Interviewer: The target is a PTS EIIB type-3 domain-containing protein: MTQVLVVCAAGASSTFLVRRLTDLASAAGLTWSFAPSSVDSIRDDSTSIVAVSSHVATPQVLDSLITRGISHVVLPDTVRGGFGAEDALAEILSFVDDNDGHAGSIVEPHRVEGTN

The starting antibody Fv is: VH: QVQLVQSGAEVKKPGASVKVSCKASGYTFTRNYINWMRQAPGQGLEWMGWIDPSDGETTYADKFQGRVTFTLDTSISTAYMELSRLRSDDTAVYYCARLSRWFGSFDYWGQGTLVTVSS VL: DVVMTQSPLSLPVTLGQPASISCRSSQSLEDLKHRHHLHWYLQKPGQSPQLLIYLVIIRKSGVPDRFSGSGSGTDFTLKISRVEAEDVGVYYCMQWLGNRATFGQGTKLEIK

Computed backbone of the complex, before any changes:
Amino acid sequence: MTQVLVVCAAGASSTFLVRRLTDLASAAGLTWSFAPSSVDSIRDDSTSIVAVSSHVATPQVLDSLITRGISHVVLPDTVRGGFGAEDALAEILSFVDDNDGHAGSIVEPHRVEGTN
Amino acid sequence: QVQLVQSGAEVKKPGASVKVSCKASGYTFTRNYINWMRQAPGQGLEWMGWIDPSDGETTYADKFQGRVTFTLDTSISTAYMELSRLRSDDTAVYYCARLSRWFGSFDYWGQGTLVTVSS
Amino acid sequence: DVVMTQSPLSLPVTLGQPASISCRSSQSLEDLKHRHHLHWYLQKPGQSPQLLIYLVIIRKSGVPDRFSGSGSGTDFTLKISRVEAEDVGVYYCMQWLGNRATFGQGTKLEIK
Repeated sequence: MTQVLVVCAAGASSTFLVRRLTDLASAAGLTWSFAPSSVDSIRDDSTSIVAVSSHVATPQVLDSLITRGISHVVLPDTVRGGFGAEDALAEILSFVDDNDGHAGSIVEPHRVEGTN
Repeated sequence: QVQLVQSGAEVKKPGASVKVSCKASGYTFTRNYINWMRQAPGQGLEWMGWIDPSDGETTYADKFQGRVTFTLDTSISTAYMELSRLRSDDTAVYYCARLSRWFGSFDYWGQGTLVTVSS
Repeated sequence: DVVMTQSPLSLPVTLGQPASISCRSSQSLEDLKHRHHLHWYLQKPGQSPQLLIYLVIIRKSGVPDRFSGSGSGTDFTLKISRVEAEDVGVYYCMQWLGNRATFGQGTKLEIK
């Protein structure tokens, strides 16, 4: 199960965006979880992907995530005020596809997650 | 930046073979299948098969079984497609494309290689 | 063999008007996780195909929001809410199930 922590400038924006992302992922058949978060509440040993709004993605925030070894993606500028969930999901999915550490094999598309 | 760069156009006679290269950059080459497609002039896209760069496993579309061979040179992140016993109806643009590991789409394509087969 | 059938094959559209392209598969594209392995590509004149929409509804990063996909099972639709001149080209649906791909015949969109 893939978990994504969504960090926006305001907590209400994160909650709205998370609801939209959850609905879109479910409609696409993805069994992913999205939760609102802040940079400070993320544990150092987190294996979640951190999706950071462009307004939050300052050099200081990005340097912190890099230093802590936390996987993260910066969301496009079209993602603001809780809007742009389609663009956010597309960016997150592109990141996962490019950065999954699994070497050498294609995950079969018809497999039921968790039954193997 | 993910990029697939193919070898240049080829002119061949019937009965010959052609080998098209596809050099990948901007990602870990062994993580994604490389698929091959072709497109005859004025026609639609036709899937030829794939190769898994991690272990060399291949699948060929039935139409091309026995005439096409996919190979790799992982030291230079390059995939190859060789088509033998060429006929005039093999004249087409040949494309390589990267298969998305999780979603099964072709998310990045090479620029295409025109292969012309004429007497 | 999964057969993909597009309609129409030729689609002349007035600039600024909506367009709709249908794609039908010979068998359900739904996997056990309820994902539908149906993708859309655009090949602009003189260019390689480019991914437009995947998993029926997800726009690739950078694709304008006037493009949307819908459908399930065997019937799928690509919609363009307001056609622009840059949308000219051939649209292909593609399935990826059983580790094999099949393309539709293509729909040529032209400004009339």

Designer: All the structures and binding outcomes we discuss are computed predictions, and none is a measurement.

Interviewer: Numbering each chain sequentially, with H: for heavy, L: for light and no prefix for the target, what does L:H36I do?

Designer: Predicted affinity is about the same, so the starting design remains the running best. L:His36 in CDR-L1 has no steady target contact, and isoleucine only grazes Ala28.

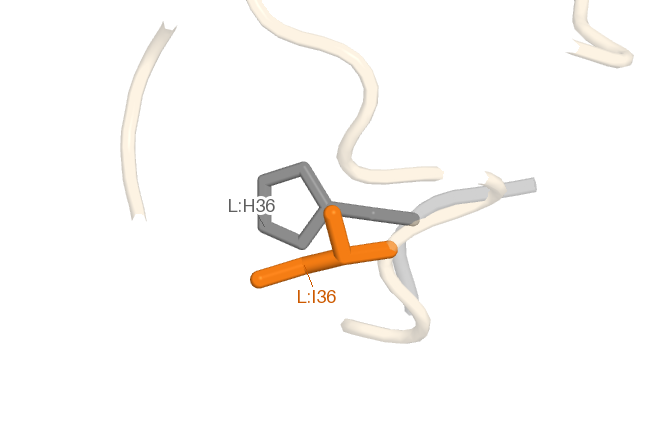
L:H36I, with no target residue near enough to draw; close-ups show old side chains in gray, new ones in orange and target residues in blue. Dashes in these pictures mark polar contacts in a single prediction; the text goes by what most predictions agree on, which may be fewer bonds.

Interviewer: What about H:F103W, in CDR-H3?

Designer: Predicted affinity is higher, and this variant becomes the running best. Phenylalanine rests against Leu93 and Asp97 on a target helix. Tryptophan keeps both, reaches Leu30, Trp32 and Val96, and hydrogen-bonds to the Leu93 backbone. Its larger ring probably covers this mostly hydrophobic patch better, and it has an NH donor that phenylalanine lacks. The pose shifts, giving up the salt bridge from L:Lys33 to Glu113.

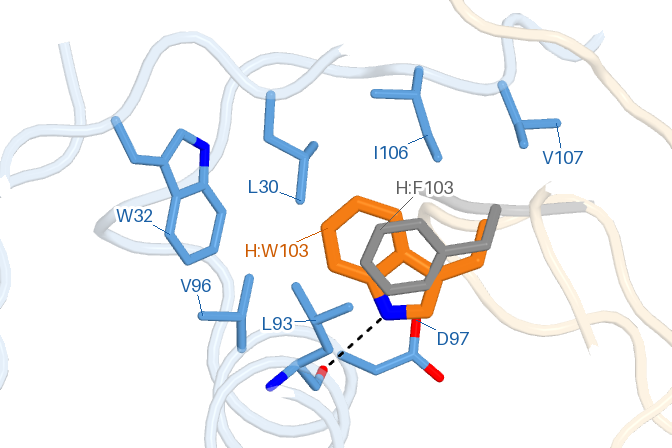
H:F103W with target Leu30, Trp32, Leu93, Val96 and Asp97.

Interviewer: How does L:R35P fare?

Designer: It gives higher predicted affinity and is carried forward. L:Arg35 lies against Gly29 and hydrogen-bonds to its backbone, whereas proline sits against Leu30. The pose moves, and neighbouring L:His36 gains hydrogen bonds to the backbones of Ala27 and Ala28, though L:Arg59 loses its salt bridge to Asp87. Proline restricts the backbone, so it may hold CDR-L1 in a shape that suits this helix end.

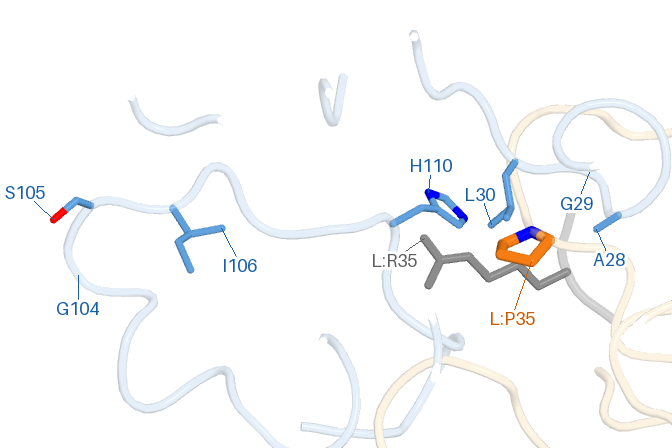
L:R35P with target Ala28, Gly29 and Leu30.

Interviewer: And the charge reversal L:K33D, in the same loop?

Designer: Predicted affinity hardly moves, and the running best stands. The lysine has no stable partner in this pose, and aspartate merely brushes His110, so charge here seems to matter little.

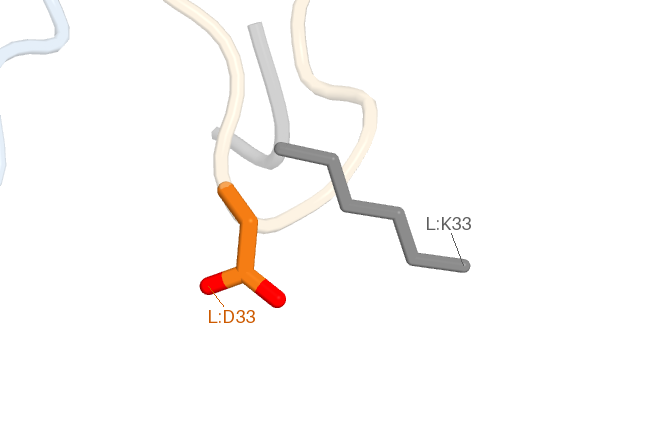
L:K33D, with no target residue close enough to show.

Interviewer: What happens with the reversion H:W103F?

Designer: Predicted affinity is lower, so tryptophan stays. Phenylalanine still touches Leu93 and Asp97 but gives up Leu30, Trp32, Val96 and the hydrogen bond to the Leu93 backbone. Both directions of this swap point to the value of the indole ring.

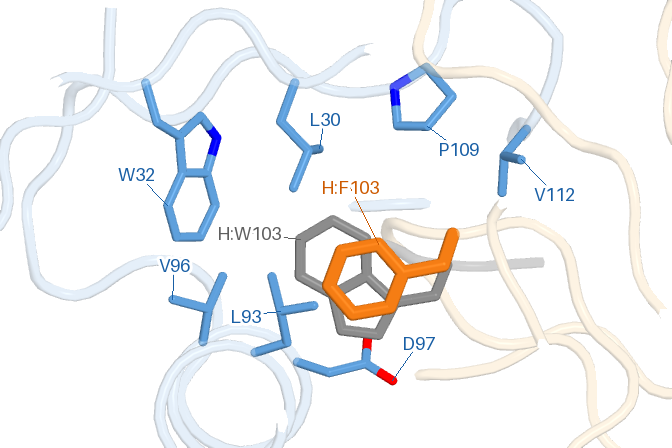
H:W103F with target Leu30, Trp32, Leu93, Val96 and Asp97.

Interviewer: Next door, what does H:W102H do?

Designer: It leaves predicted affinity essentially unchanged and is not kept. Histidine retains tryptophan's contacts with Val96 and Asp97 and the hydrogen bond from its own backbone to Asp97, while trading Glu108 and Pro109 for Val107. The shared contacts may matter more here than ring size.

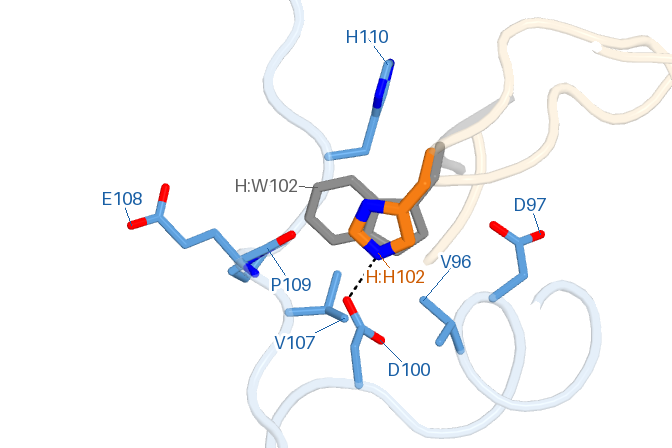
H:W102H with target Val96, Asp97, Val107, Glu108 and Pro109.

Interviewer: How about L:P35L?

Designer: That variant has lower predicted affinity, and proline is retained. Leucine touches Gly29 as well as Leu30, but the pose shifts and L:His36 loses its hydrogen bonds to Ala27 and Ala28. Those bonds appear with proline and with neither arginine nor leucine, which suggests that loop shape counts for more than added side-chain contact.

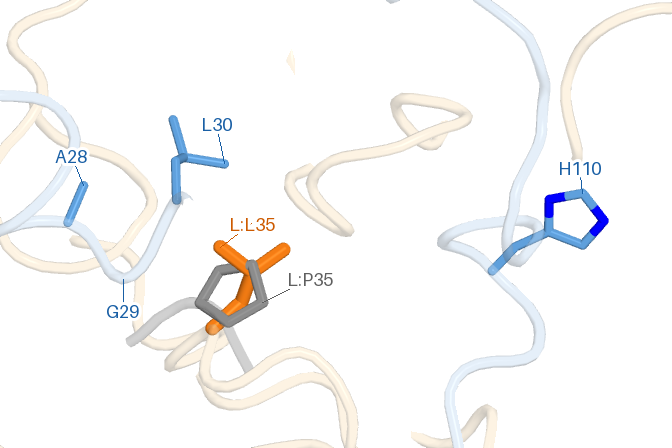
L:P35L with target Ala28, Gly29, Leu30 and His110.

Interviewer: What comes of L:N99S, in CDR-L3?

Designer: Predicted affinity is similar, so asparagine stays. It contacts Gly114 and hydrogen-bonds to its backbone, while the shorter serine only skims Val112 and Glu113. That bond to the target's C-terminal tail appears to be dispensable.

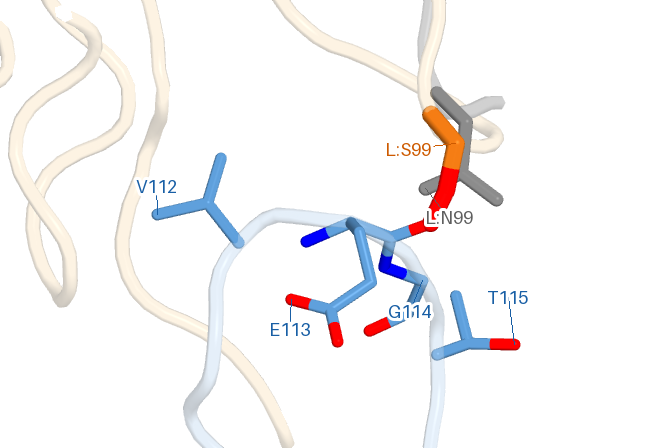
L:N99S with target Val112, Glu113 and Gly114.

Interviewer: And H:R101G, in CDR-H3?

Designer: Predicted affinity is far lower, and the running best keeps its arginine. Glycine preserves the backbone hydrogen bond to Asp97 but cannot make the salt bridge to Asp100. As the pose shifts, H:Arg31 also loses its bridge to Asp100, H:Trp102 its backbone bond to Asp97, and H:Trp103 its contact with Leu30. Lost charge pairing and a more flexible loop could both contribute.

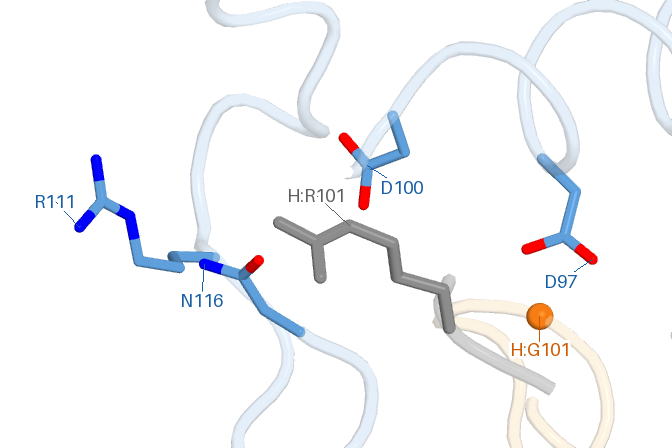
H:R101G with target Asp97, Asp100, Arg111 and Asn116.

Interviewer: What does the pair H:L99F/L:H37A do?

Designer: There is no real change in predicted affinity, and neither mutation is kept. Neither original residue touches the target consistently. H:Phe99 reaches Val112, while L:Ala37 makes no steady contact. Since the mutations come together, their separate effects are unknown.

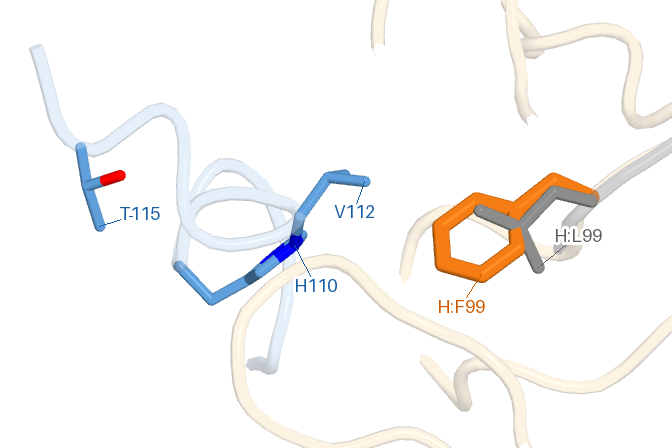
H:L99F with target His110, Val112 and Thr115.

Interviewer: How does H:S100K turn out?

Designer: Predicted affinity comes out lower, so serine remains. Serine only just meets Asp97, whereas lysine lies against it and forms a salt bridge, and H:Asp107 no longer sits close to that like charge. This looks favorable, but H:Arg31 loses its salt bridge to target Asp100. Another long cation may disturb the existing charge pairs, though the contacts don't fully explain the result.

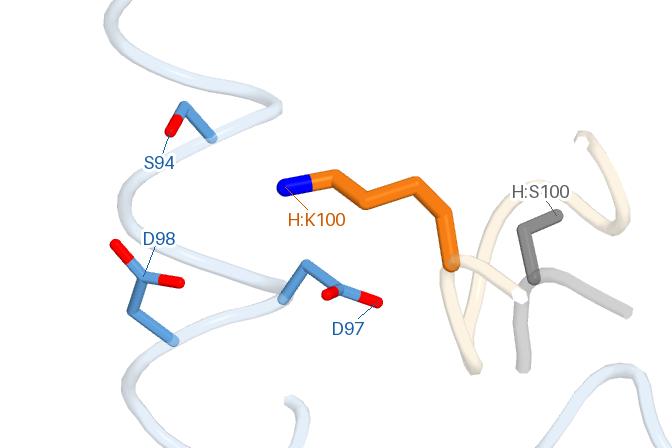
H:S100K with target Ser94, Asp97 and Asp98.

Interviewer: What about H:Y33F/H:G104L?

Designer: Predicted affinity stays about level, and the running best is unchanged. In CDR-H1, H:Tyr33 grazes Gly114, and its replacement grazes Arg111. In CDR-H3, H:Gly104 scarcely meets Val112, while leucine settles against His110. H:Glu57 also gains a salt bridge to Arg111, yet these added contacts with the tail bring no evident net benefit.

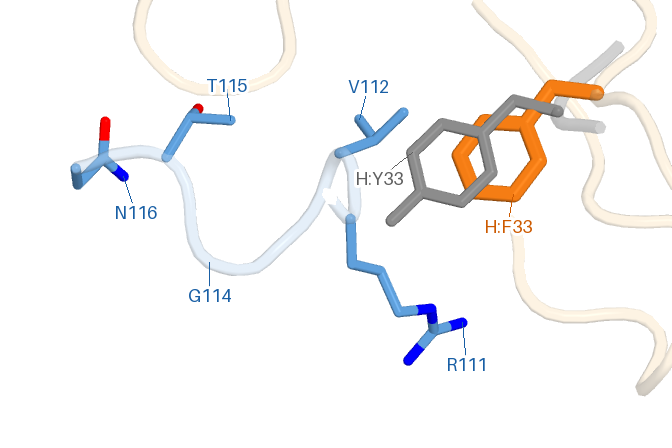
H:Y33F with target Arg111, Val112 and Gly114.

Interviewer: In CDR-L2, what does L:I58V do?

Designer: Predicted affinity is higher, making this the running best. Isoleucine contacts Leu89, Ala90 and Leu93, and valine keeps only the last two. Meanwhile L:Ile57 gains Ala27 and L:His34 loses His110. The smaller side chain may sit more easily against the helix, but the contacts give no clear explanation, since the Ala27 contact also appears in variants that do not improve.

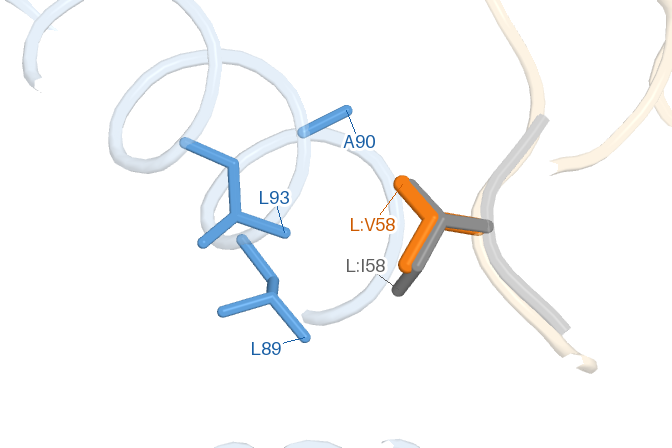
L:I58V with target Leu89, Ala90 and Leu93.

Interviewer: How does L:K33D behave on this background?

Designer: Again predicted affinity is much the same, and lysine stays. Aspartate now rests against His110, where lysine has no lasting contact, but that apparently adds little.

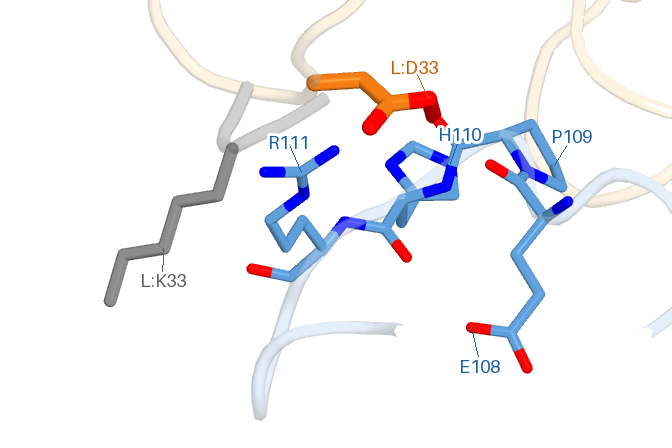
L:K33D, with the old binder laid onto the new pose, beside target Glu108, Pro109, His110 and Arg111.

Interviewer: And H:W102F/L:H36I?

Designer: The pair has higher predicted affinity, and both mutations are carried forward. H:Phe102 keeps tryptophan's contacts with Val96, Asp97 and Glu108 and its backbone bond to Asp97, while exchanging Pro109 for Ala103 and Ile106. L:Ile36 loses histidine's hydrogen bond to Ala27 but keeps the backbone-to-backbone bond with Ala28 and still lies against Ala28 and Gly29.

Elsewhere, H:Leu99 gains Pro109 and H:Arg101 gains Glu108, while H:Trp103 loses Leu30. The smaller, nonpolar ring may let the target loop nestle around CDR-H3. Still, neither mutation can take the credit, because L:H36I appears alone only on the starting design, before proline enters its loop.

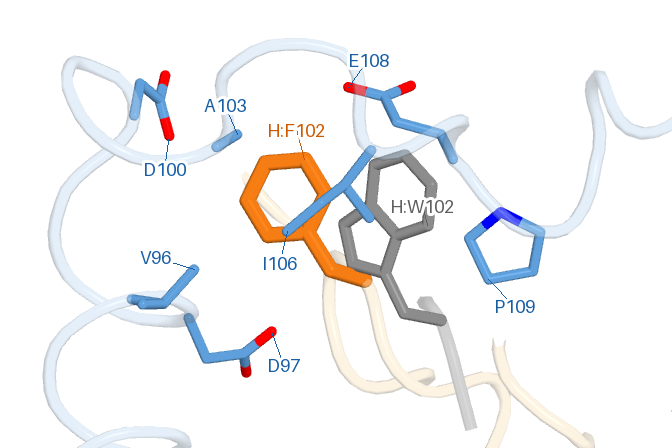
H:W102F with target Val96, Asp97, Ala103, Ile106, Glu108 and Pro109.

Interviewer: Which design is best overall?

Designer: The one carrying H:W102F/H:F103W/L:R35P/L:H36I/L:I58V. Its predicted affinity is far higher than the starting design's, and its interface is modelled with confidence.

Its sequence is: VH: QVQLVQSGAEVKKPGASVKVSCKASGYTFTRNYINWMRQAPGQGLEWMGWIDPSDGETTYADKFQGRVTFTLDTSISTAYMELSRLRSDDTAVYYCARLSRFWGSFDYWGQGTLVTVSS VL: DVVMTQSPLSLPVTLGQPASISCRSSQSLEDLKHPIHLHWYLQKPGQSPQLLIYLVIVRKSGVPDRFSGSGSGTDFTLKISRVEAEDVGVYYCMQWLGNRATFGQGTKLEIK

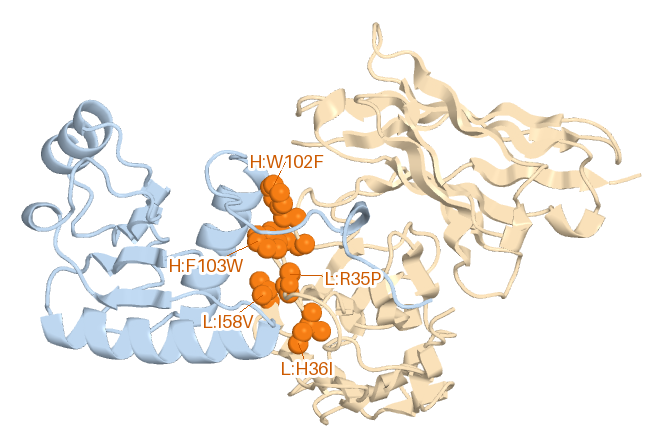
The whole final complex, with the target pale blue, the binder pale orange and side chains that differ from the start as orange spheres.

Interviewer: So what does this target want from a binder?

Designer: The predictions favor a CDR-H3 that grips the helix bearing Leu93, Val96 and Asp97. That means tryptophan at H:103, for broad packing and a hydrogen bond, and an aromatic ring at H:102, where the choice is looser. They also favor positive charge facing the nearby acids, with H:Arg101 pairing with Asp100 and Glu108 and H:Arg31 with Asp100, while the small H:Ser100 hydrogen-bonds to Asp97.

On the light chain, they favor proline at L:35, a backbone bond from L:36 to Ala28, and a compact hydrophobic side chain at L:58 against Ala90 and Leu93. They disfavor glycine at H:101 most strongly, along with phenylalanine at H:103, lysine at H:100 and leucine at L:35. Several binder residues meet Pro109 and His110 in the final model, but simply adding contacts from His110 onward brings little predicted gain.